Engineer: How does a small helical protein hold a surface that is crowded with positive charge but broken up by greasy patches and exposed backbone? Acids should suit the R and K side chains, but charge alone won't cover the apolar parts. The target is a pseudouridine synthase RsuA/RluA-like domain from Bacteria, and the binder is a three-helix miniprotein.

Target sequence: MRYFMLNKPAGCITAKRDFAGRSTVYDHVPTHFPELPHVGRLDYATEGLLLFTDDGRLAQALLNPGFKGRASPETVPPLAKVYRVKVRDRLDPDDHRIKLLEQPLRYRSGVVTRPALSRFVLHRTRASWLEVTLFEGRHRQVRMLCERSGLQVLKLRRIALGPLELGDLRLRWCRPLHEAEVGALYEAAMPADPRPPFHQLDDSRQARDARPEAREGHVSEEKGR
Starting binder sequence: MTPEERKKAKEILAKFLELLEEFKKVVDSDSEEDEKRTLELQKKIDKIPDTPDYKRAEAEFLR

Predicted complex (target, then binder):
Amino acid sequence: MRYFMLNKPAGCITAKRDFAGRSTVYDHVPTHFPELPHVGRLDYATEGLLLFTDDGRLAQALLNPGFKGRASPETVPPLAKVYRVKVRDRLDPDDHRIKLLEQPLRYRSGVVTRPALSRFVLHRTRASWLEVTLFEGRHRQVRMLCERSGLQVLKLRRIALGPLELGDLRLRWCRPLHEAEVGALYEAAMPADPRPPFHQLDDSRQARDARPEAREGHVSEEKGR
Amino acid sequence: MTPEERKKAKEILAKFLELLEEFKKVVDSDSEEDEKRTLELQKKIDKIPDTPDYKRAEAEFLR
Repeated sequence: MRYFMLNKPAGCITAKRDFAGRSTVYDHVPTHFPELPHVGRLDYATEGLLLFTDDGRLAQALLNPGFKGRASPETVPPLAKVYRVKVRDRLDPDDHRIKLLEQPLRYRSGVVTRPALSRFVLHRTRASWLEVTLFEGRHRQVRMLCERSGLQVLKLRRIALGPLELGDLRLRWCRPLHEAEVGALYEAAMPADPRPPFHQLDDSRQARDARPEAREGHVSEEKGR
Repeated sequence: MTPEERKKAKEILAKFLELLEEFKKVVDSDSEEDEKRTLELQKKIDKIPDTPDYKRAEAEFLR
């Protein structure tokens, strides 16, 4: 099985193809990397860690904690998904709205979410960064928690998927996973299951030099009038 | 898809692309004007995937 991750930029969609020619996450995958399925989705405006693999069992386990019924939710801890959130306004570290992010949501389906974890990271003159940890991947969950709490999301970045961390991977870059990272994912999501054969992807000269040149950097300086 | 449905699908996708290009121009800026624009664009962009025309276009593409 093969594994790599992307630091997905904002402004591209999580899809294999777009018949209208819109930017997709695959426009940021080096041409010498295999075209692997994406594991879940990040919204167009969300950046950060997106996993790609042909390991269908692991992908299912990461998206659905009750997959195959081998481990019930009571015997396998839910997988943490960690986000950094830039919100409008300079918040004090003890702003009451930060704690409100931890309270469950109720979706129209009747689903009630698990409590989240939240913490203050830092503030700037007109914005603040928070960290939000989810134990599930409901549609727009972090954004809905922020909206309910009276916080306006300027930027959202997924920095971890269980034990897999974004680290210092640059925006728009891909890298292969290390075998130890795949092992950690299996221990977290499928501790009873044997690991499939690991194929180390080649990240040779072409991988680093063939990075798609996304248009975001060449015109992004139009900040003011 | 009918010719009318195809026309509406093209229009909604073109609008989506235009909004995404504007969003890319402002999303990384810390200026007060660009932060306000980011919030406005997010609201507009977020509504497009929920429209029947977008859903029909997406379903047809994935068939």

Analyst: Everything we discuss here, structures and outcomes alike, is computed; no binding has been measured. In the starting model, helix 1 of the binder lays L13, F16, L17, L20 and F23 along target F19, A20, R22, Y44 and A45. Binder D28 and D30, in the loop, pair with target K155 and K86. Helix 2 adds E35 against target K86 and L154, L39 against R88, Q152 and L154, Q42 among Y44, R143 and V153, I45 on Y44, and D46 by Y44 and R140. Helix 3 places A57 and F61 on F19. That design is the first baseline.

Engineer: Take S to G at position 29, E to F at 35 and I to G at 45 together. Does this mutant gain or lose affinity for the target?

Analyst: It is predicted to lose affinity, by a large margin. Before, binder E35 paired with target K86 and packed against L154, I45 covered Y44, and S29 made only slight contact with K86. Afterwards the model finds no trustworthy docking. F35 gives up a negative charge beside a basic residue and G45 gives up a greasy side chain, either of which could plausibly hurt, but the mixture can't say which does. The baseline stays.

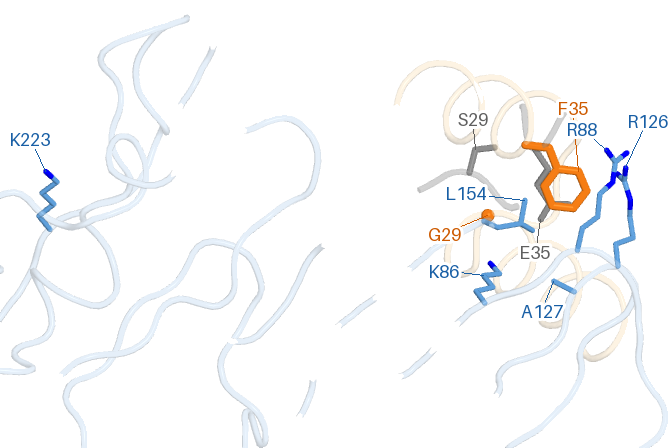
Close-up of S29G and E35F, old side chains gray, new ones orange and target residues blue, including K86, R126 and L154. In every panel, a dashed line is a polar contact in that particular model; the text counts only contacts that most of the models share.

Engineer: Then isolate one of them. How does I to G at position 45 alone change affinity?

Analyst: It probably lowers it, again by a lot. I45 sits on helix 2 and packs on target Y44; G has no side chain to do that, and the predicted complex loses its definition. Losing that apolar cover is the likely reason. So this substitution is enough to spoil the starting design by itself, though S29G and E35F remain unjudged.

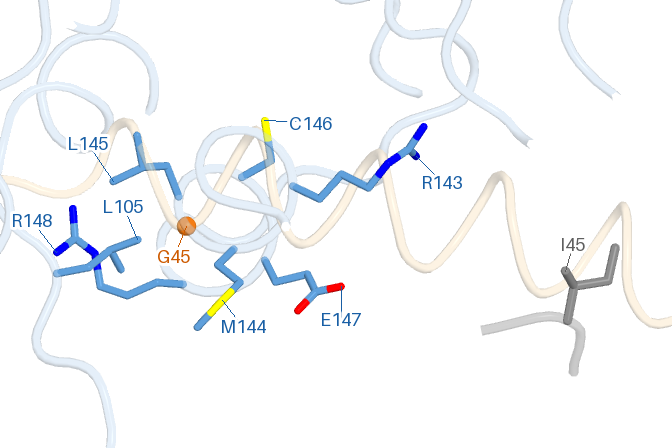
Close-up of I45G, the variant laid onto the earlier design's pose, with target R143, L145 and E147 among the residues drawn.

Engineer: How is binding affected by L to S at position 20, E to S at 33 and Y to D at 54?

Analyst: Negatively, and heavily, in the prediction. On helix 1, L20 packed on target Y44. E33 on helix 2 had no lasting contact, and Y54 on helix 3 only grazed R22. None of the replacements has a dependable placement. Swapping greasy L20 for small, polar S is the most suspicious change, but it was never tried apart from the other two. Nothing carries forward.

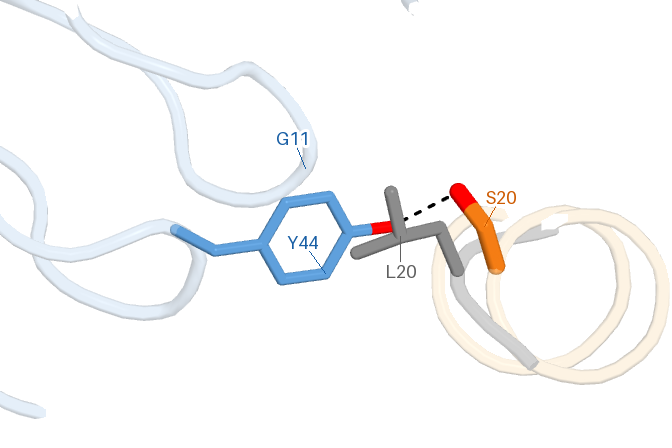
Close-up of L20S, with target G11 and Y44 drawn.

Engineer: How would you describe the impact of F to L at position 61?

Analyst: Negative, most likely, though less drastic. F61, on helix 3, packed on target F19; L61 finds no steady partner. Neighboring L62 takes up contact with F19, while F23, Q42 and D46 each lose a contact elsewhere. L is still greasy, so the loss may come from giving up the larger aromatic ring. F61 stays.

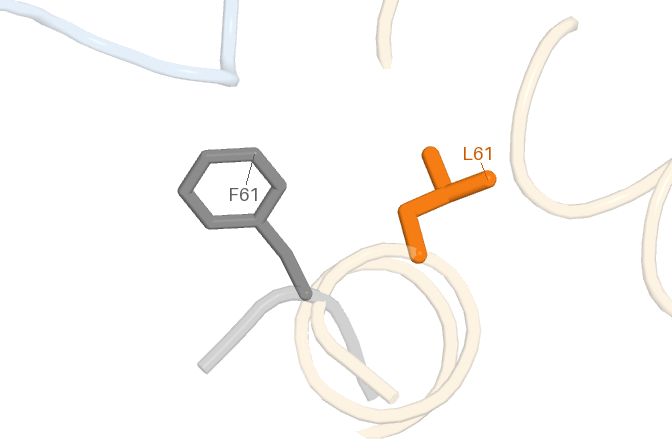
Close-up of F61L, the old binder laid onto the new pose, with no target residue close enough to be drawn.

Engineer: Is it correct to say that V to I at position 27 outperforms the baseline?

Analyst: Correct; it is predicted to outperform it. This loop residue made only light contact with target L154 and K155 as V, and as I it packs on A10. The extra bulk probably helps it reach an apolar partner. Around it the charges re-pair: D30 now meets K155 and E32 meets R126, while D28 lets go of K155. I27 is carried forward into the new baseline.

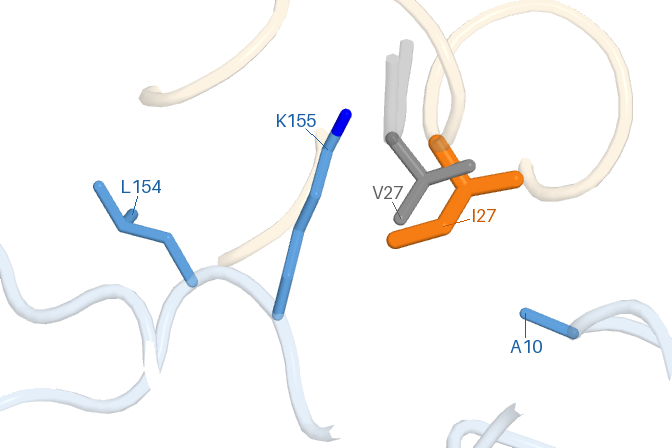
Close-up of V27I, with target A10, L154 and K155 drawn.

Engineer: On that baseline, put E to D at position 32, E to Q at 35 and R to L at 63. Does the mutant gain or lose affinity?

Analyst: It gains, according to the prediction. On helix 2, the acid at 32 moves its salt bridge from target R126 to R88. Q35 gives up the salt bridge with K86, but its side chain hydrogen-bonds to the backbone of R126, and it still packs on L154. At the tail, R63 had no steady contact, whereas L63's own backbone hydrogen-bonds to R17. Removing a positive charge from a basic neighborhood may help, but the whole pose shifts, so credit can't be divided. All three substitutions join the baseline.

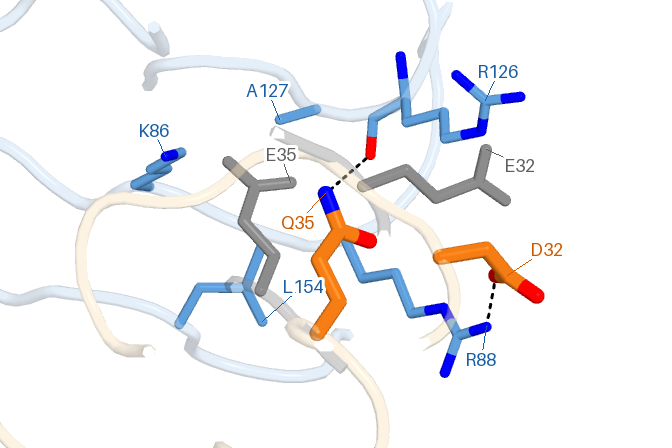
Close-up of E32D and E35Q, with target K86, R88, R126 and L154 among the residues drawn.

Engineer: How do L to D at position 13, D to S at 32 and Q to E at 35 change affinity?

Analyst: They probably lower it, severely. L13 packed on target F19 from helix 1, D32 paired with R88, and Q35 held the R126 backbone and L154. With all three changed, no reliable arrangement emerges. A charged D where a greasy residue met an aromatic one, and a neutral S where an acid met an arginine, are both plausible faults, but they are not separated. The baseline is unchanged.

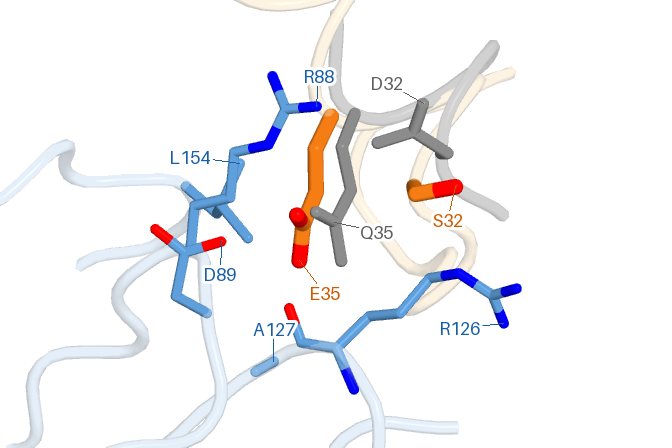
Close-up of D32S and Q35E, the variant laid onto the earlier design's pose, with target R88, R126 and L154 among the residues drawn.

Engineer: How is binding affected by D to E at position 32 alone?

Analyst: It isn't, really; the prediction is about level. E32 only brushes target R88 and R126 where D32 had a salt bridge with R88. Contact with R88 is also traded nearby, with L39 picking it up and K36 dropping it. Keeping the negative charge probably matters more here than the length of the side chain. With no gain, D32 stays.

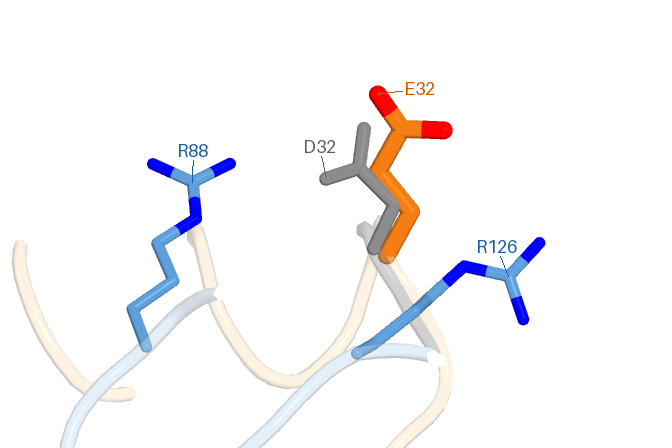
Close-up of D32E, with target R88 and R126 drawn.

Engineer: How would you describe the impact of Q to D at position 35?

Analyst: Negative, most likely, and strongly so. D35 gains a salt bridge with target K86 and still packs on L154, but the hydrogen bond from Q35's side chain to the R126 backbone disappears. The pose shifts, and helix 1 gives up contacts with F19 and R22. The shorter side chain probably can't replace what Q was doing, even with a favorable charge. Q35 stays.

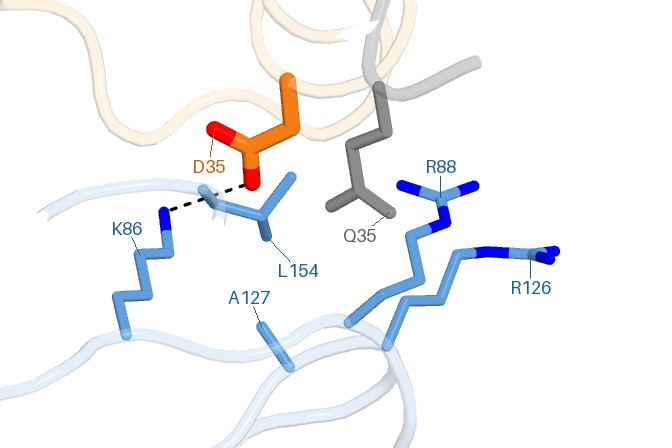
Close-up of Q35D, with target K86, R88, R126 and L154 among the residues drawn.

Engineer: Is it correct to say that Q to W at position 35, L to R at 39 and I to K at 45 together outperform the baseline?

Analyst: Incorrect; the mutant is predicted to underperform badly. All three positions are on helix 2: Q35 by target R126 and L154, L39 on Q152 and L154, I45 on Y44. The replacements have no convincing docked position. Two added positive charges facing a basic target are a likely problem, though W35 may contribute too. None is kept.

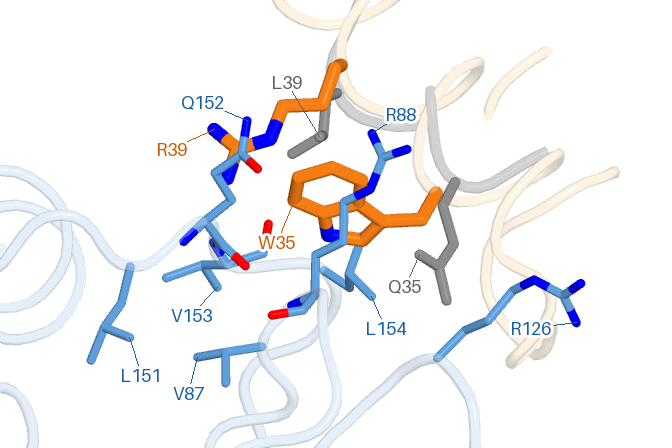
Close-up of Q35W and L39R, the variant laid onto the earlier design's pose, with target R88, Q152 and L154 among the residues drawn.

Engineer: K to R at position 36: does affinity go up or down?

Analyst: Neither; it is predicted to be essentially unchanged. K36, on helix 2, lies against target R88 despite their matching charges. R36 stays near R88 without the packing. One positive side chain replaces another, which probably explains the small effect. K36 remains in the baseline.

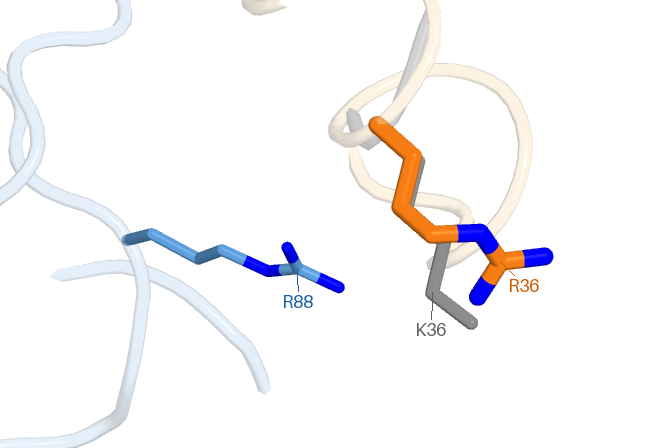
Close-up of K36R, with target R88 drawn.

Engineer: How do E to Y at position 21, K to L at 24 and L to D at 63 change affinity?

Analyst: They probably lower it, by a wide margin. On helix 1, E21 had a salt bridge with target R22, and Y21 has no steady partner. L24 packs on G11 just as K24 did. At the tail, the backbone hydrogen bond from position 63 to R17 is gone, and the pose shifts. Losing the acid beside R22 may contribute, but the three changes can't be told apart. The baseline holds.

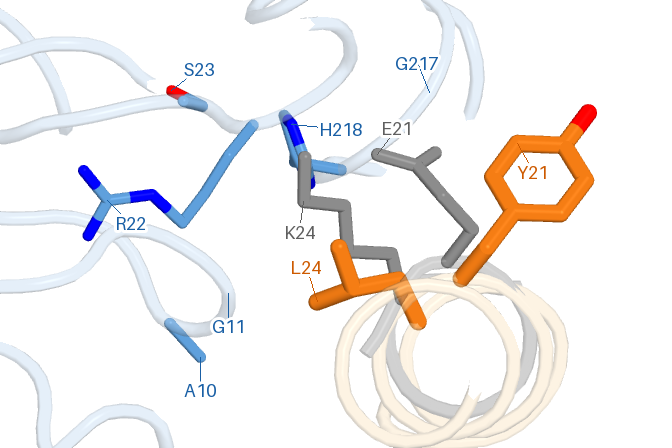
Close-up of E21Y and K24L, with target A10, G11 and R22 among the residues drawn.

Engineer: How is binding affected by E to W at position 21, D to Y at 28 and L to W at 63?

Analyst: Negatively, in the prediction. W21 merely skims target R22. Y28 exchanges the salt bridge with K155 for packing on A10 and L171 and hydrogen bonds to E47 and the A10 backbone. W63 adds packing on K16 and H38 and keeps its backbone bond to R17. So there is plenty of new aromatic contact, yet the mutant ranks lower. Dropping two acids near basic residues may be the cost, though the contacts don't settle it. Nothing is adopted.

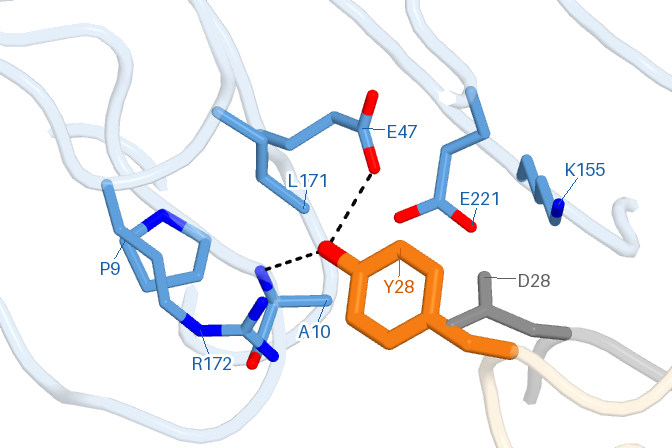
Close-up of D28Y, with target A10, E47, K155 and L171 among the residues drawn.

Engineer: How would you describe the impact of F to V at position 16?

Analyst: Negative, most likely. Its own contacts don't explain why: F16 on helix 1 only lightly touches target I13, and so does V16. The changes are at its neighbors, where L17 leaves F19, E21 leaves R22 and L62 leaves I13. The smaller side chain may support the surrounding packing less well. F16 stays.

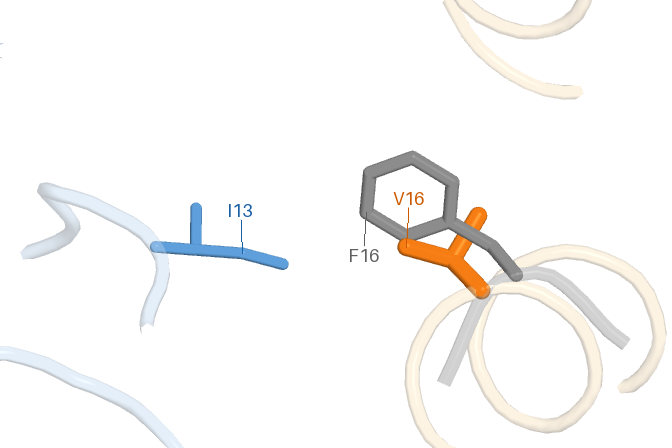
Close-up of F16V, with target I13 drawn.

Engineer: Is it correct to say that F to L at position 23, D to Q at 28 and L to W at 62 outperform the baseline?

Analyst: Incorrect; the prediction has them underperforming. L23 keeps target Y44 but loses A45. Q28 holds K155 by a hydrogen bond instead of a salt bridge. W62 packs on I13 and F19, but position 62 loses its backbone bonds to K16 and R17. A smaller greasy group and a missing charge are both plausible costs, with no way to apportion them. The baseline stays put.

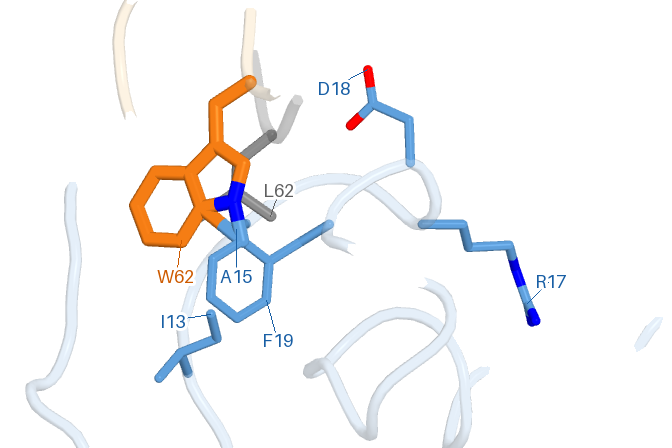
Close-up of L62W, with target I13, R17, D18 and F19 among the residues drawn.

Engineer: Does Q to E at position 42 gain or lose affinity?

Analyst: It is predicted to lose a great deal. Q42, on helix 2, bonds through its backbone to target Y44 and through its side chain to R143 and the V153 backbone. E42 only grazes Y44, A45 and R143. An acid near R143 sounds attractive, but the neutral amide probably suits this mixed polar pocket better. Q42 stays.

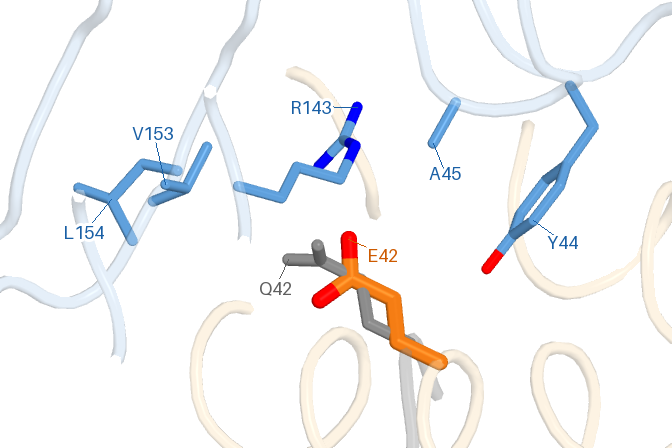
Close-up of Q42E, with target Y44, R143 and V153 among the residues drawn.

Engineer: How do L to F at position 17, I to G at 45 and P to Q at 49 change affinity?

Analyst: Together they probably raise it. F17, on helix 1, packs on target I13 and R22, where L17 had F19 and R22. G45 barely meets Y44, but Q49, previously P without a steady contact, now packs there. F23 moves from Y44 to A10 and G11, and E21 loses R22. The same I45G was ruinous alone in the starting design, so its effect seems to depend on context. Q49 may make up for the lost cover on Y44, but that isn't isolated. All three substitutions enter the baseline.

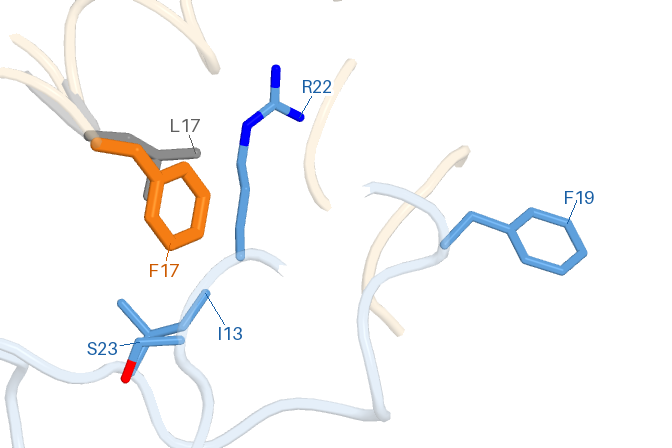
Close-up of L17F, with target I13, F19, R22 and S23 drawn.

Engineer: Where does that leave the design?

Analyst: That last mutant is the overall best, and it is predicted to be far better than the start. It carries L17F, V27I, E32D, E35Q, I45G, P49Q and R63L.

Final binder sequence: MTPEERKKAKEILAKFFELLEEFKKVIDSDSDEDQKRTLELQKKGDKIQDTPDYKRAEAEFLL

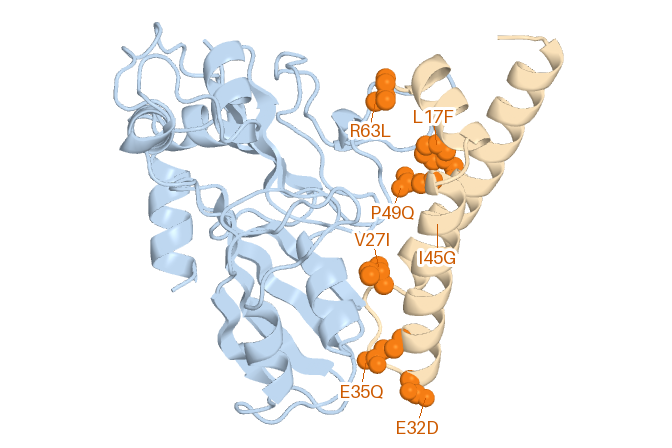
The whole final complex, target pale blue and binder pale orange, with the side chains that differ from the start as orange spheres.

Engineer: So what does this target want from a binder?

Analyst: The predictions favor a greasy helix 1, with F16, F17, L20 and F23 over target I13, G11, Y44 and A10. F16 is better than V there; the case for L20 and F23 rests on mixed mutants. I is favored over V at 27, and F over L at 61 in the starting design.

Acids belong opposite the basic residues: D28 by K155, D30 by K86, D46 by R140, and either D or E at 32 near R88. D30 and D46 were never varied, and the losses involving position 28 came with other changes.

Charge isn't the answer everywhere. Q42 is favored clearly over E. Q35 is favored clearly over D, although E35 served in earlier baselines. L39 should probably stay greasy, since R appeared there only in a failing mixture. K and R are interchangeable at 36.

Avoid trading the amides at 35 and 42 for acids just because arginines are near, and be wary of adding positive charge to helix 2 or polar groups to the greasy face of helix 1. Treat position 45 as conditional: G fails alone in the start, yet is accepted alongside F17 and Q49.